Target, a maltose acetyltransferase domain-containing protein from Bacillaceae: MKDKLKIHYKRGTEELKRDNIRAHRLNQEFNNTDVEEFERKEEIIRTLFGSVGDHPSLEHNFHCDLGYNIHVGDNFYAGYNCTILDMTEVIIGDNYLYENGDKLAEKLALLDD

Starting nanobody, numbered sequentially along the chain: EVQLVESGGGLVQPGGSLRLSCAASGFTFRRAGMSWVRQAPGKGLEWIGRILADGSTAWNPSLESLVTISRDNSKNTLYLQMNSLRAEDTATYYCARLSIIIDPSGETDVLPVWGQGTTVTVSS

Predicted complex (target, then binder):
């Protein structure tokens, strides 16, 4: 019992930590591109995000927790210093400007009284 | 195929406790945020709370002291512990996956995948 719980806890923690490091490395790689490296920036974003529509555009410096939980539609634009906290699935529609990752969840929508 | 199956419901006396389980399959459970919702007979949906992939939680303020949400990623299982149950806690309890939709109108929490529910009856 103890050994199973310890092993499971360590393995689960290590997987999330690896996912987080993967995303942070891709964030670093993206943020170190030259501003005119449009194709490389798009390549990094398509590797980082779970899904991406046509014509993504991101400014430096972009950050996220995991990457693979982020799904964006066509013509996605993120301005400077955008952060997306994607510890759950985040779906962003077409033509949306996203500049504030600290405010991802609107919890009160389910409490609509 | 994505599936969520709740269990652990039943008849319980007022003041009692109950733990509900939600078994998940067909998606990577450890990466998902999850939520519990209930619906009392003849009433609308009431959000209970949610837990994110990193284990952080948020609760309906009216239920904060009465419920605990937890997860066991090794078993792909979400839990809801309920204590000091009252007749008004009689409801069908659902687990659901949590997504955040962001569009020009704002940010919205949505529950795109639900279980079938488990019924809790609190009665003498």

Nothing here has been assayed: all structures and effects on binding are computed predictions.

## Design 1: L52->Q

L52 in CDR2 rests against target M87 and T88. With glutamine, predicted affinity is about the same, and the start remains the parent. Q52 touches only M87, and the backbone hydrogen bonds from binder G33 and L98 to target T88 disappear. The contacts do not explain why these losses cost so little.

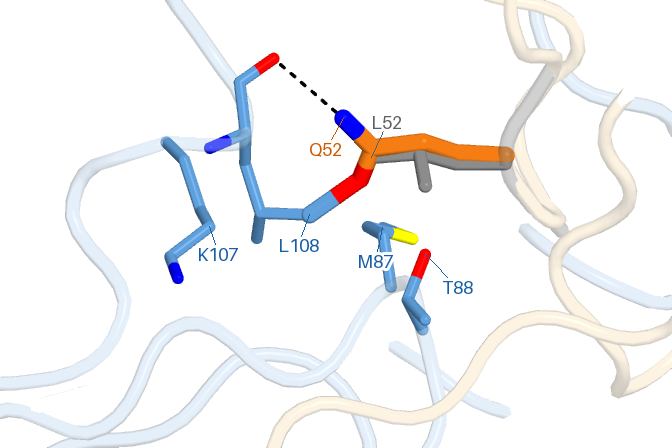
L52->Q near target M87, T88, K107 and L108, with the old binder overlaid on the new pose (old side chain gray, new orange, target blue). Each close-up shows one of several predicted models, with close polar atoms joined by dashes; the discussion ignores those that don't recur across predictions.

## Design 2: D103->L

D103 in CDR3 only grazes target Y96. The leucine version ranks level with the parent and is set aside. Although the binder shifts, L103 hardly reaches Y96 either, so the added hydrophobic surface probably stays unburied.

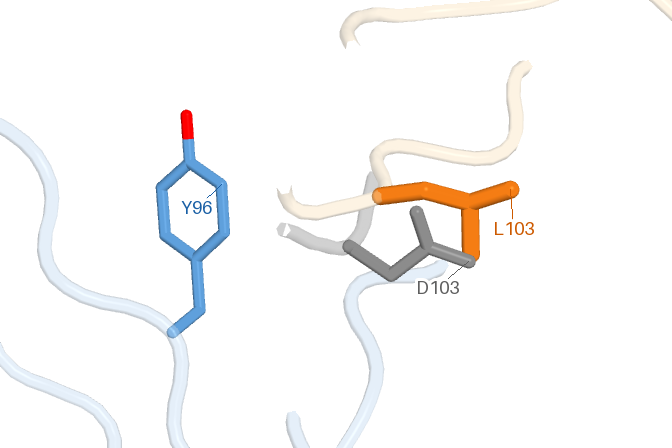
D103->L beside target Y96.

## Design 3: R30->Y

In CDR1, R30 lies against E15 on a target helix and forms salt bridges with E15 and D19. Predicted affinity rises with tyrosine, and this becomes the parent. Y30 covers target E15, L16 and D19 and hydrogen-bonds to D19, while binder R31 picks up a salt bridge to D19. The ring likely adds packing while its neighbor preserves the charge pairing.

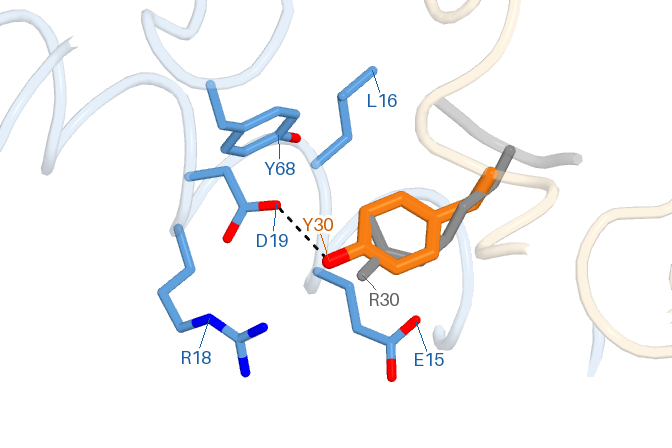
R30->Y with target E15, L16, D19 and Y68.

## Design 4: G33->L/I101->W

G33 in CDR1 makes a backbone hydrogen bond to target T88, and I101 in CDR3 brushes target I91. The pair ranks far worse and is dropped. No reliable pose emerges. Leucine may crowd a spot that glycine fits closely, but the bulky tryptophan could also be responsible.

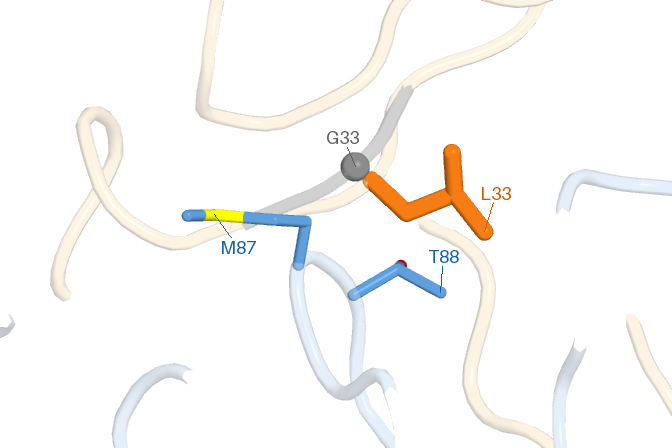
G33->L overlaid on the parent's pose, near target M87 and T88.

## Design 5: S56->V/P104->S

S56 in CDR2 has no consistent target contact, while P104 in CDR3 leans on target Y96. Together the edits are expected to help, and both are kept. V56 finds no steady partner here and S104 only skims Y96, though binder A53 gains contact with target L16. These changes do not clearly explain the gain, and neither edit can be credited alone.

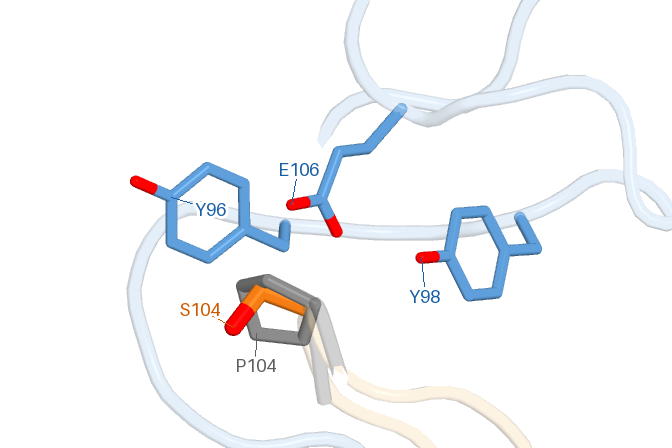
P104->S near target Y96, Y98 and E106.

## Design 6: I102->D/G106->K

In CDR3, I102 packs against V90 and I92 of a target strand and pairs its backbone with that of I91; G106 makes no lasting contact. Predicted affinity falls sharply, so the parent stands. The model cannot place this binder with confidence. A charge forced against hydrophobic side chains is the likely problem, although K106 may contribute.

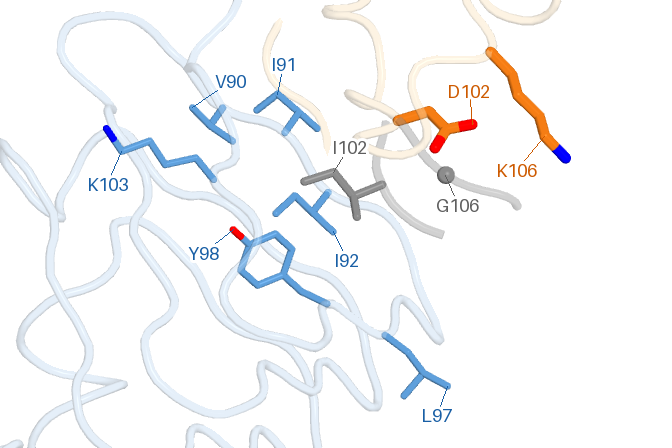
I102->D/G106->K with target V90, I91, I92, L97, Y98 and K103.

## Design 7: S104->Y

Binder S104 is in only marginal contact with target Y96. Tyrosine leaves the ranking essentially unchanged and is not kept. In a shifted pose, Y104 lies against Y96 and hydrogen-bonds to the backbone of target L97. Extra contact at this position seems to be worth little.

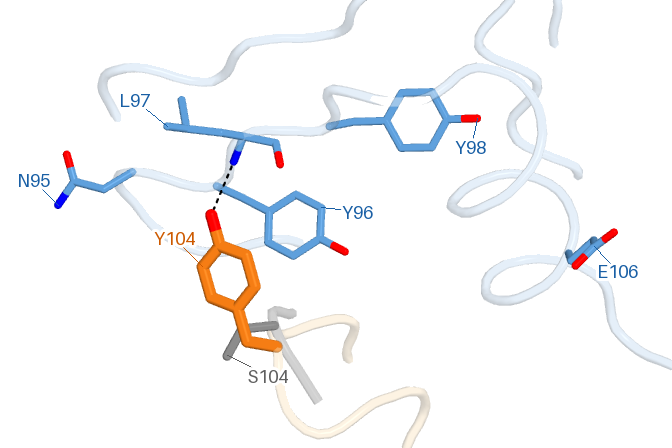
S104->Y near target N95, Y96, L97 and Y98.

## Design 8: T28->I/R50->Y

Neither T28 in CDR1 nor R50 in CDR2 engages the target steadily. The combination is predicted to strengthen binding and becomes the parent. I28 still has no regular partner, but Y50 meets target L108 and L111. An aromatic ring against these loop leucines is a plausible reason, though this design does not separate the edits.

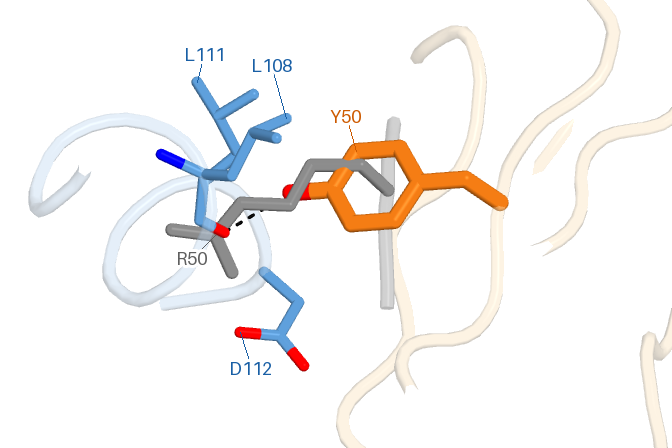
R50->Y with target L108, L111 and D112.

## Design 9: I100->A

I100 in CDR3 sits against target T88, A105 and L108, and its backbone pairs with E89 and I91. Alanine ranks much worse, so isoleucine stays. The backbone bonds survive, but the side-chain packing vanishes and the binder shifts. Some contacts form elsewhere, while others break, including binder I102 on target V90 and the R31 salt bridge to target D19. Backbone pairing apparently needs a substantial side chain to hold the loop in place.

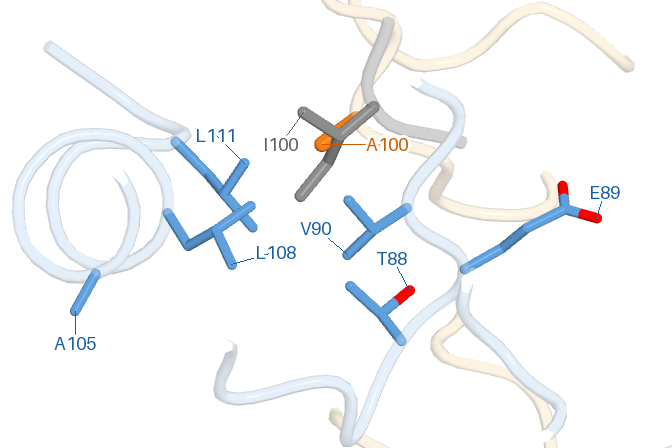
I100->A among target T88, E89, V90, A105 and L108.

## Design 10: S99->V

S99 in CDR3 touches target E89 and hydrogen-bonds to it. Valine ranks better and is carried forward. It gives up that bond but contacts both E89 and I91. As the pose adjusts, binder I101 settles on target I91, I100 reaches target K107, and binder D109 forms a salt bridge with K107. Valine is hydrophobic and favors an extended backbone, which probably suits a segment running along a strand.

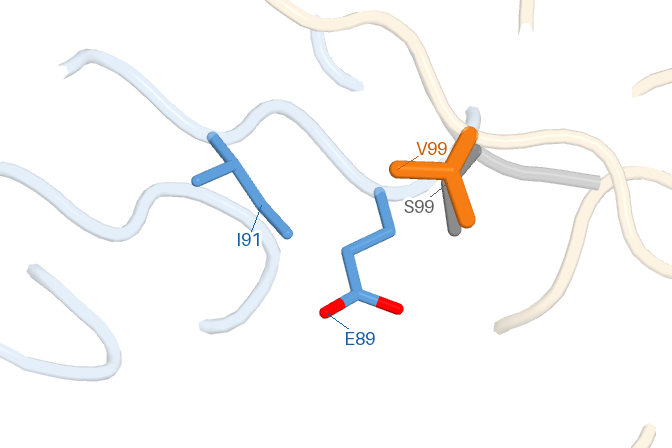
S99->V beside target E89 and I91.

## Design 11: D109->E

D109 in CDR3 forms the salt bridge to target K107. Lengthening it to glutamate is expected to hurt, and the parent is retained. E109 touches target L110 instead, and binder Y50 and I100 also lose K107, with Y50 moving onto target L108. Since the charge is unchanged, the side chain's reach seems to matter.

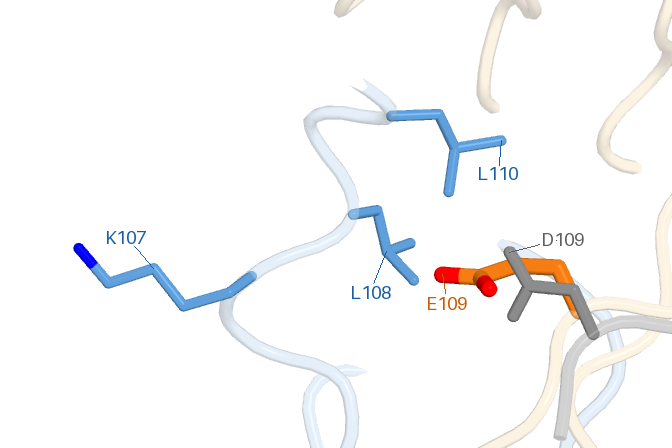
D109->E near target K107, L108 and L110.

## Design 12: Y30->R

Binder Y30 spans target E15, L16 and D19, with a hydrogen bond to D19. Restoring arginine makes predicted affinity fall steeply, so tyrosine stays. R30 regains its salt bridges but misses L16, and the shifted binder loses packing against target K107. As in design 3, the helix appears to favor the ring's broad contact over charge pairing from this position.

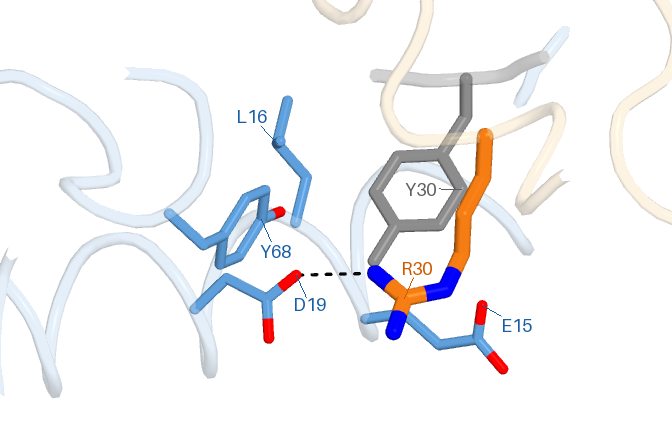
Y30->R with target E15, L16, D19 and Y68.

## Design 13: D103->N

Binder D103 still just brushes target Y96. Its neutral counterpart, asparagine, ranks worse and is dropped. N103 makes the same faint contact, so the contacts offer no explanation. Loss of charge alone is doubtful too, since leucine is tolerated in design 2, albeit on another parent.

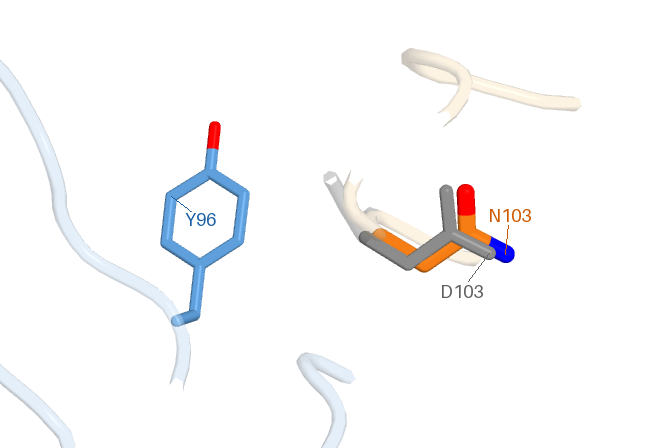
D103->N beside target Y96.

## Design 14: Y30->K/I102->D

Binder Y30 covers target E15, L16 and D19. I102 now nestles among target V90, I92, Y96 and L104, with backbone bonds to I91 and G93. The double edit is predicted to weaken binding greatly and is discarded. It yields no dependable pose, as in design 6, which also carries D102. That casts suspicion on the aspartate, but losing the Y30 ring may add to the damage.

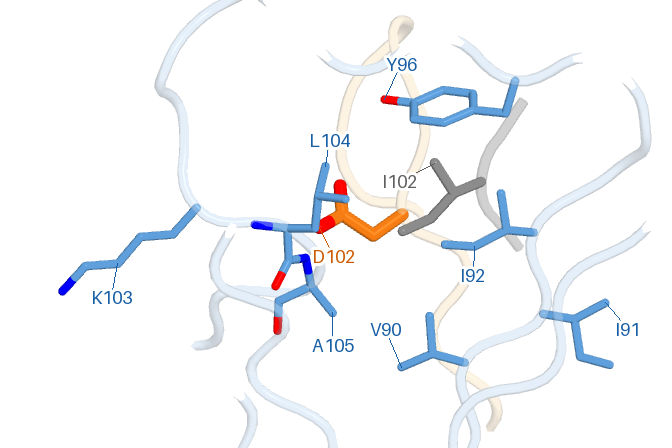
I102->D overlaid on the parent's pose, among target V90, I91, I92, Y96 and L104.

## Design 15: I102->W

Here binder I102, seated against target V90, I92, Y96 and L104, changes alone. Tryptophan ranks far below the parent and is not kept. It reaches target I84 and Y98 but loses L104 and the backbone bond to G93. The binder shifts, detaching Y50 from target K107 and L108, and L52 from K107. The large ring probably fits only at the expense of the surrounding interface.

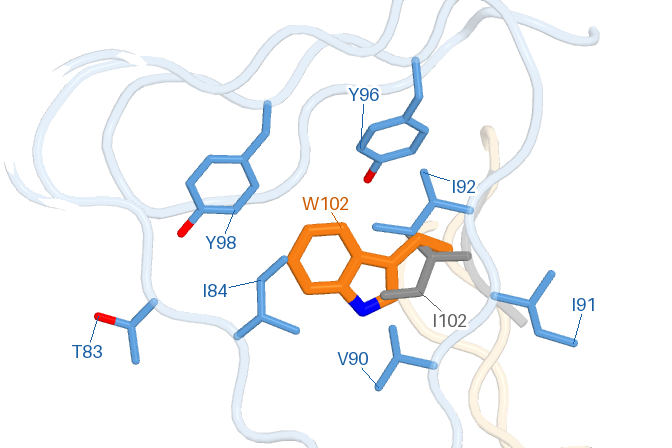
I102->W among target I84, V90, I92, Y96 and Y98.

## Design 16: Y50->R/I102->V

Binder Y50 rests on target K107 and hydrogen-bonds to the L108 backbone, while I102 contacts target V90, I92, Y96 and L104. Predicted affinity falls a long way, and neither edit is kept. R50 bonds to and touches L108, but K107 loses its contacts with binder positions 50, 52, 100 and 109. V102 keeps the backbone pairing yet no longer reaches V90 or L104. Either loss, or both, could account for the result.

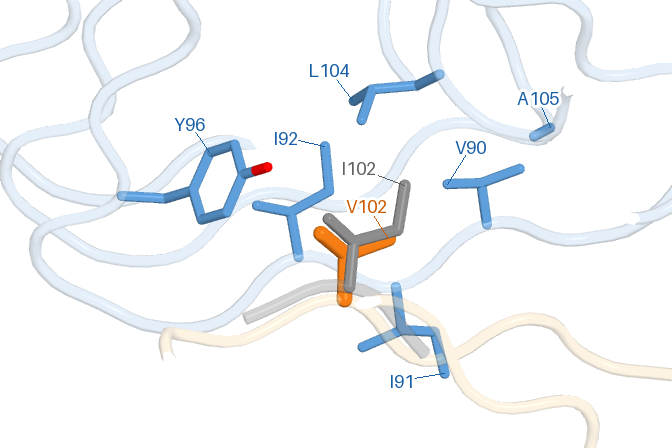
I102->V with target V90, I92, Y96 and L104.

## Design 17: D109->Y

Binder D109 pairs its charge with target K107. Tyrosine here is expected to hurt badly, and the parent stands. Y109 finds no stable partner, the pose moves, and binder Y50 and I100 come away from K107. Together with design 11, this suggests that the short acidic side chain holds the lysine where other residues can pack against it.

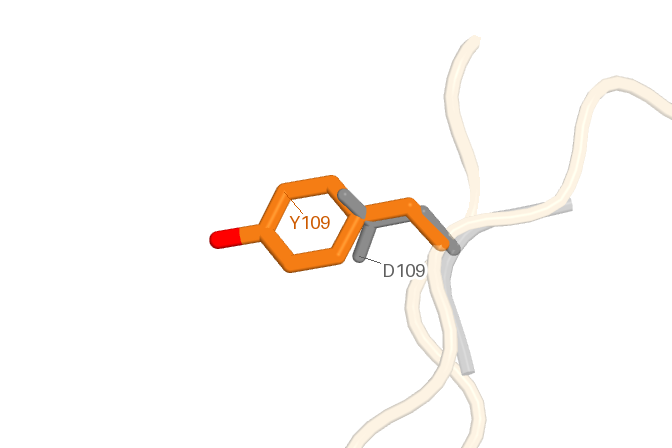
D109->Y, with the old binder overlaid on the new pose and no target residue near enough to draw.

## What the predictions favor

Design 10 is the best overall. It carries T28->I/R30->Y/R50->Y/S56->V/S99->V/P104->S, ranks far better than the start, and has a confidently modelled interface.

Its sequence: EVQLVESGGGLVQPGGSLRLSCAASGFIFYRAGMSWVRQAPGKGLEWIGYILADGVTAWNPSLESLVTISRDNSKNTLYLQMNSLRAEDTATYYCARLVIIIDSSGETDVLPVWGQGTTVTVSS

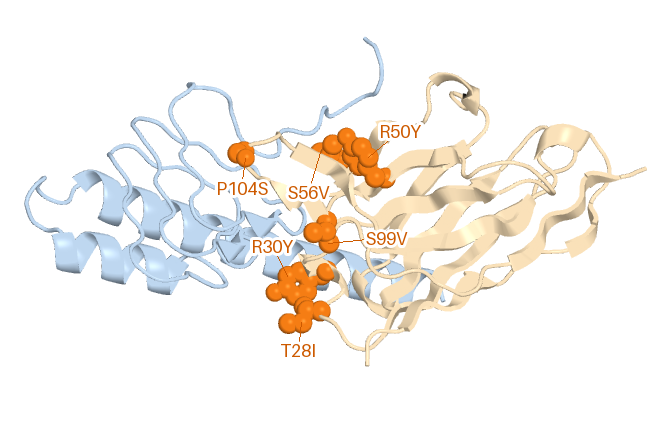
The final complex, with the target pale blue, the binder pale orange and side chains that differ from the start as orange spheres.

The predictions favor a CDR3 that pairs its backbone with target E89, I91 and G93 and supports that pairing with branched hydrophobic side chains: valine at 99 and isoleucine at 100 and 102. Beyond this core, they favor tyrosine at binder position 30 against the target helix and aspartate at 109 opposite target K107. Binder Y50 appears to suit the same target loop, though it is only ever edited alongside another position. The modelled interface also keeps binder residues 52 to 54 on target M87 and a salt bridge from binder R97 to target E89.

The single edits to avoid in the binder are shrinking I100 to alanine, enlarging I102 to tryptophan, returning Y30 to arginine, replacing D109 with glutamate or tyrosine, and changing D103 to asparagine. Both combinations containing I102->D fare poorly, as do G33->L/I101->W and Y50->R/I102->V. Bulk added at 103 or 104 brings no predicted gain, so side chains that fit the strand, helix and K107 loop appear to matter more than extra contact at the edge.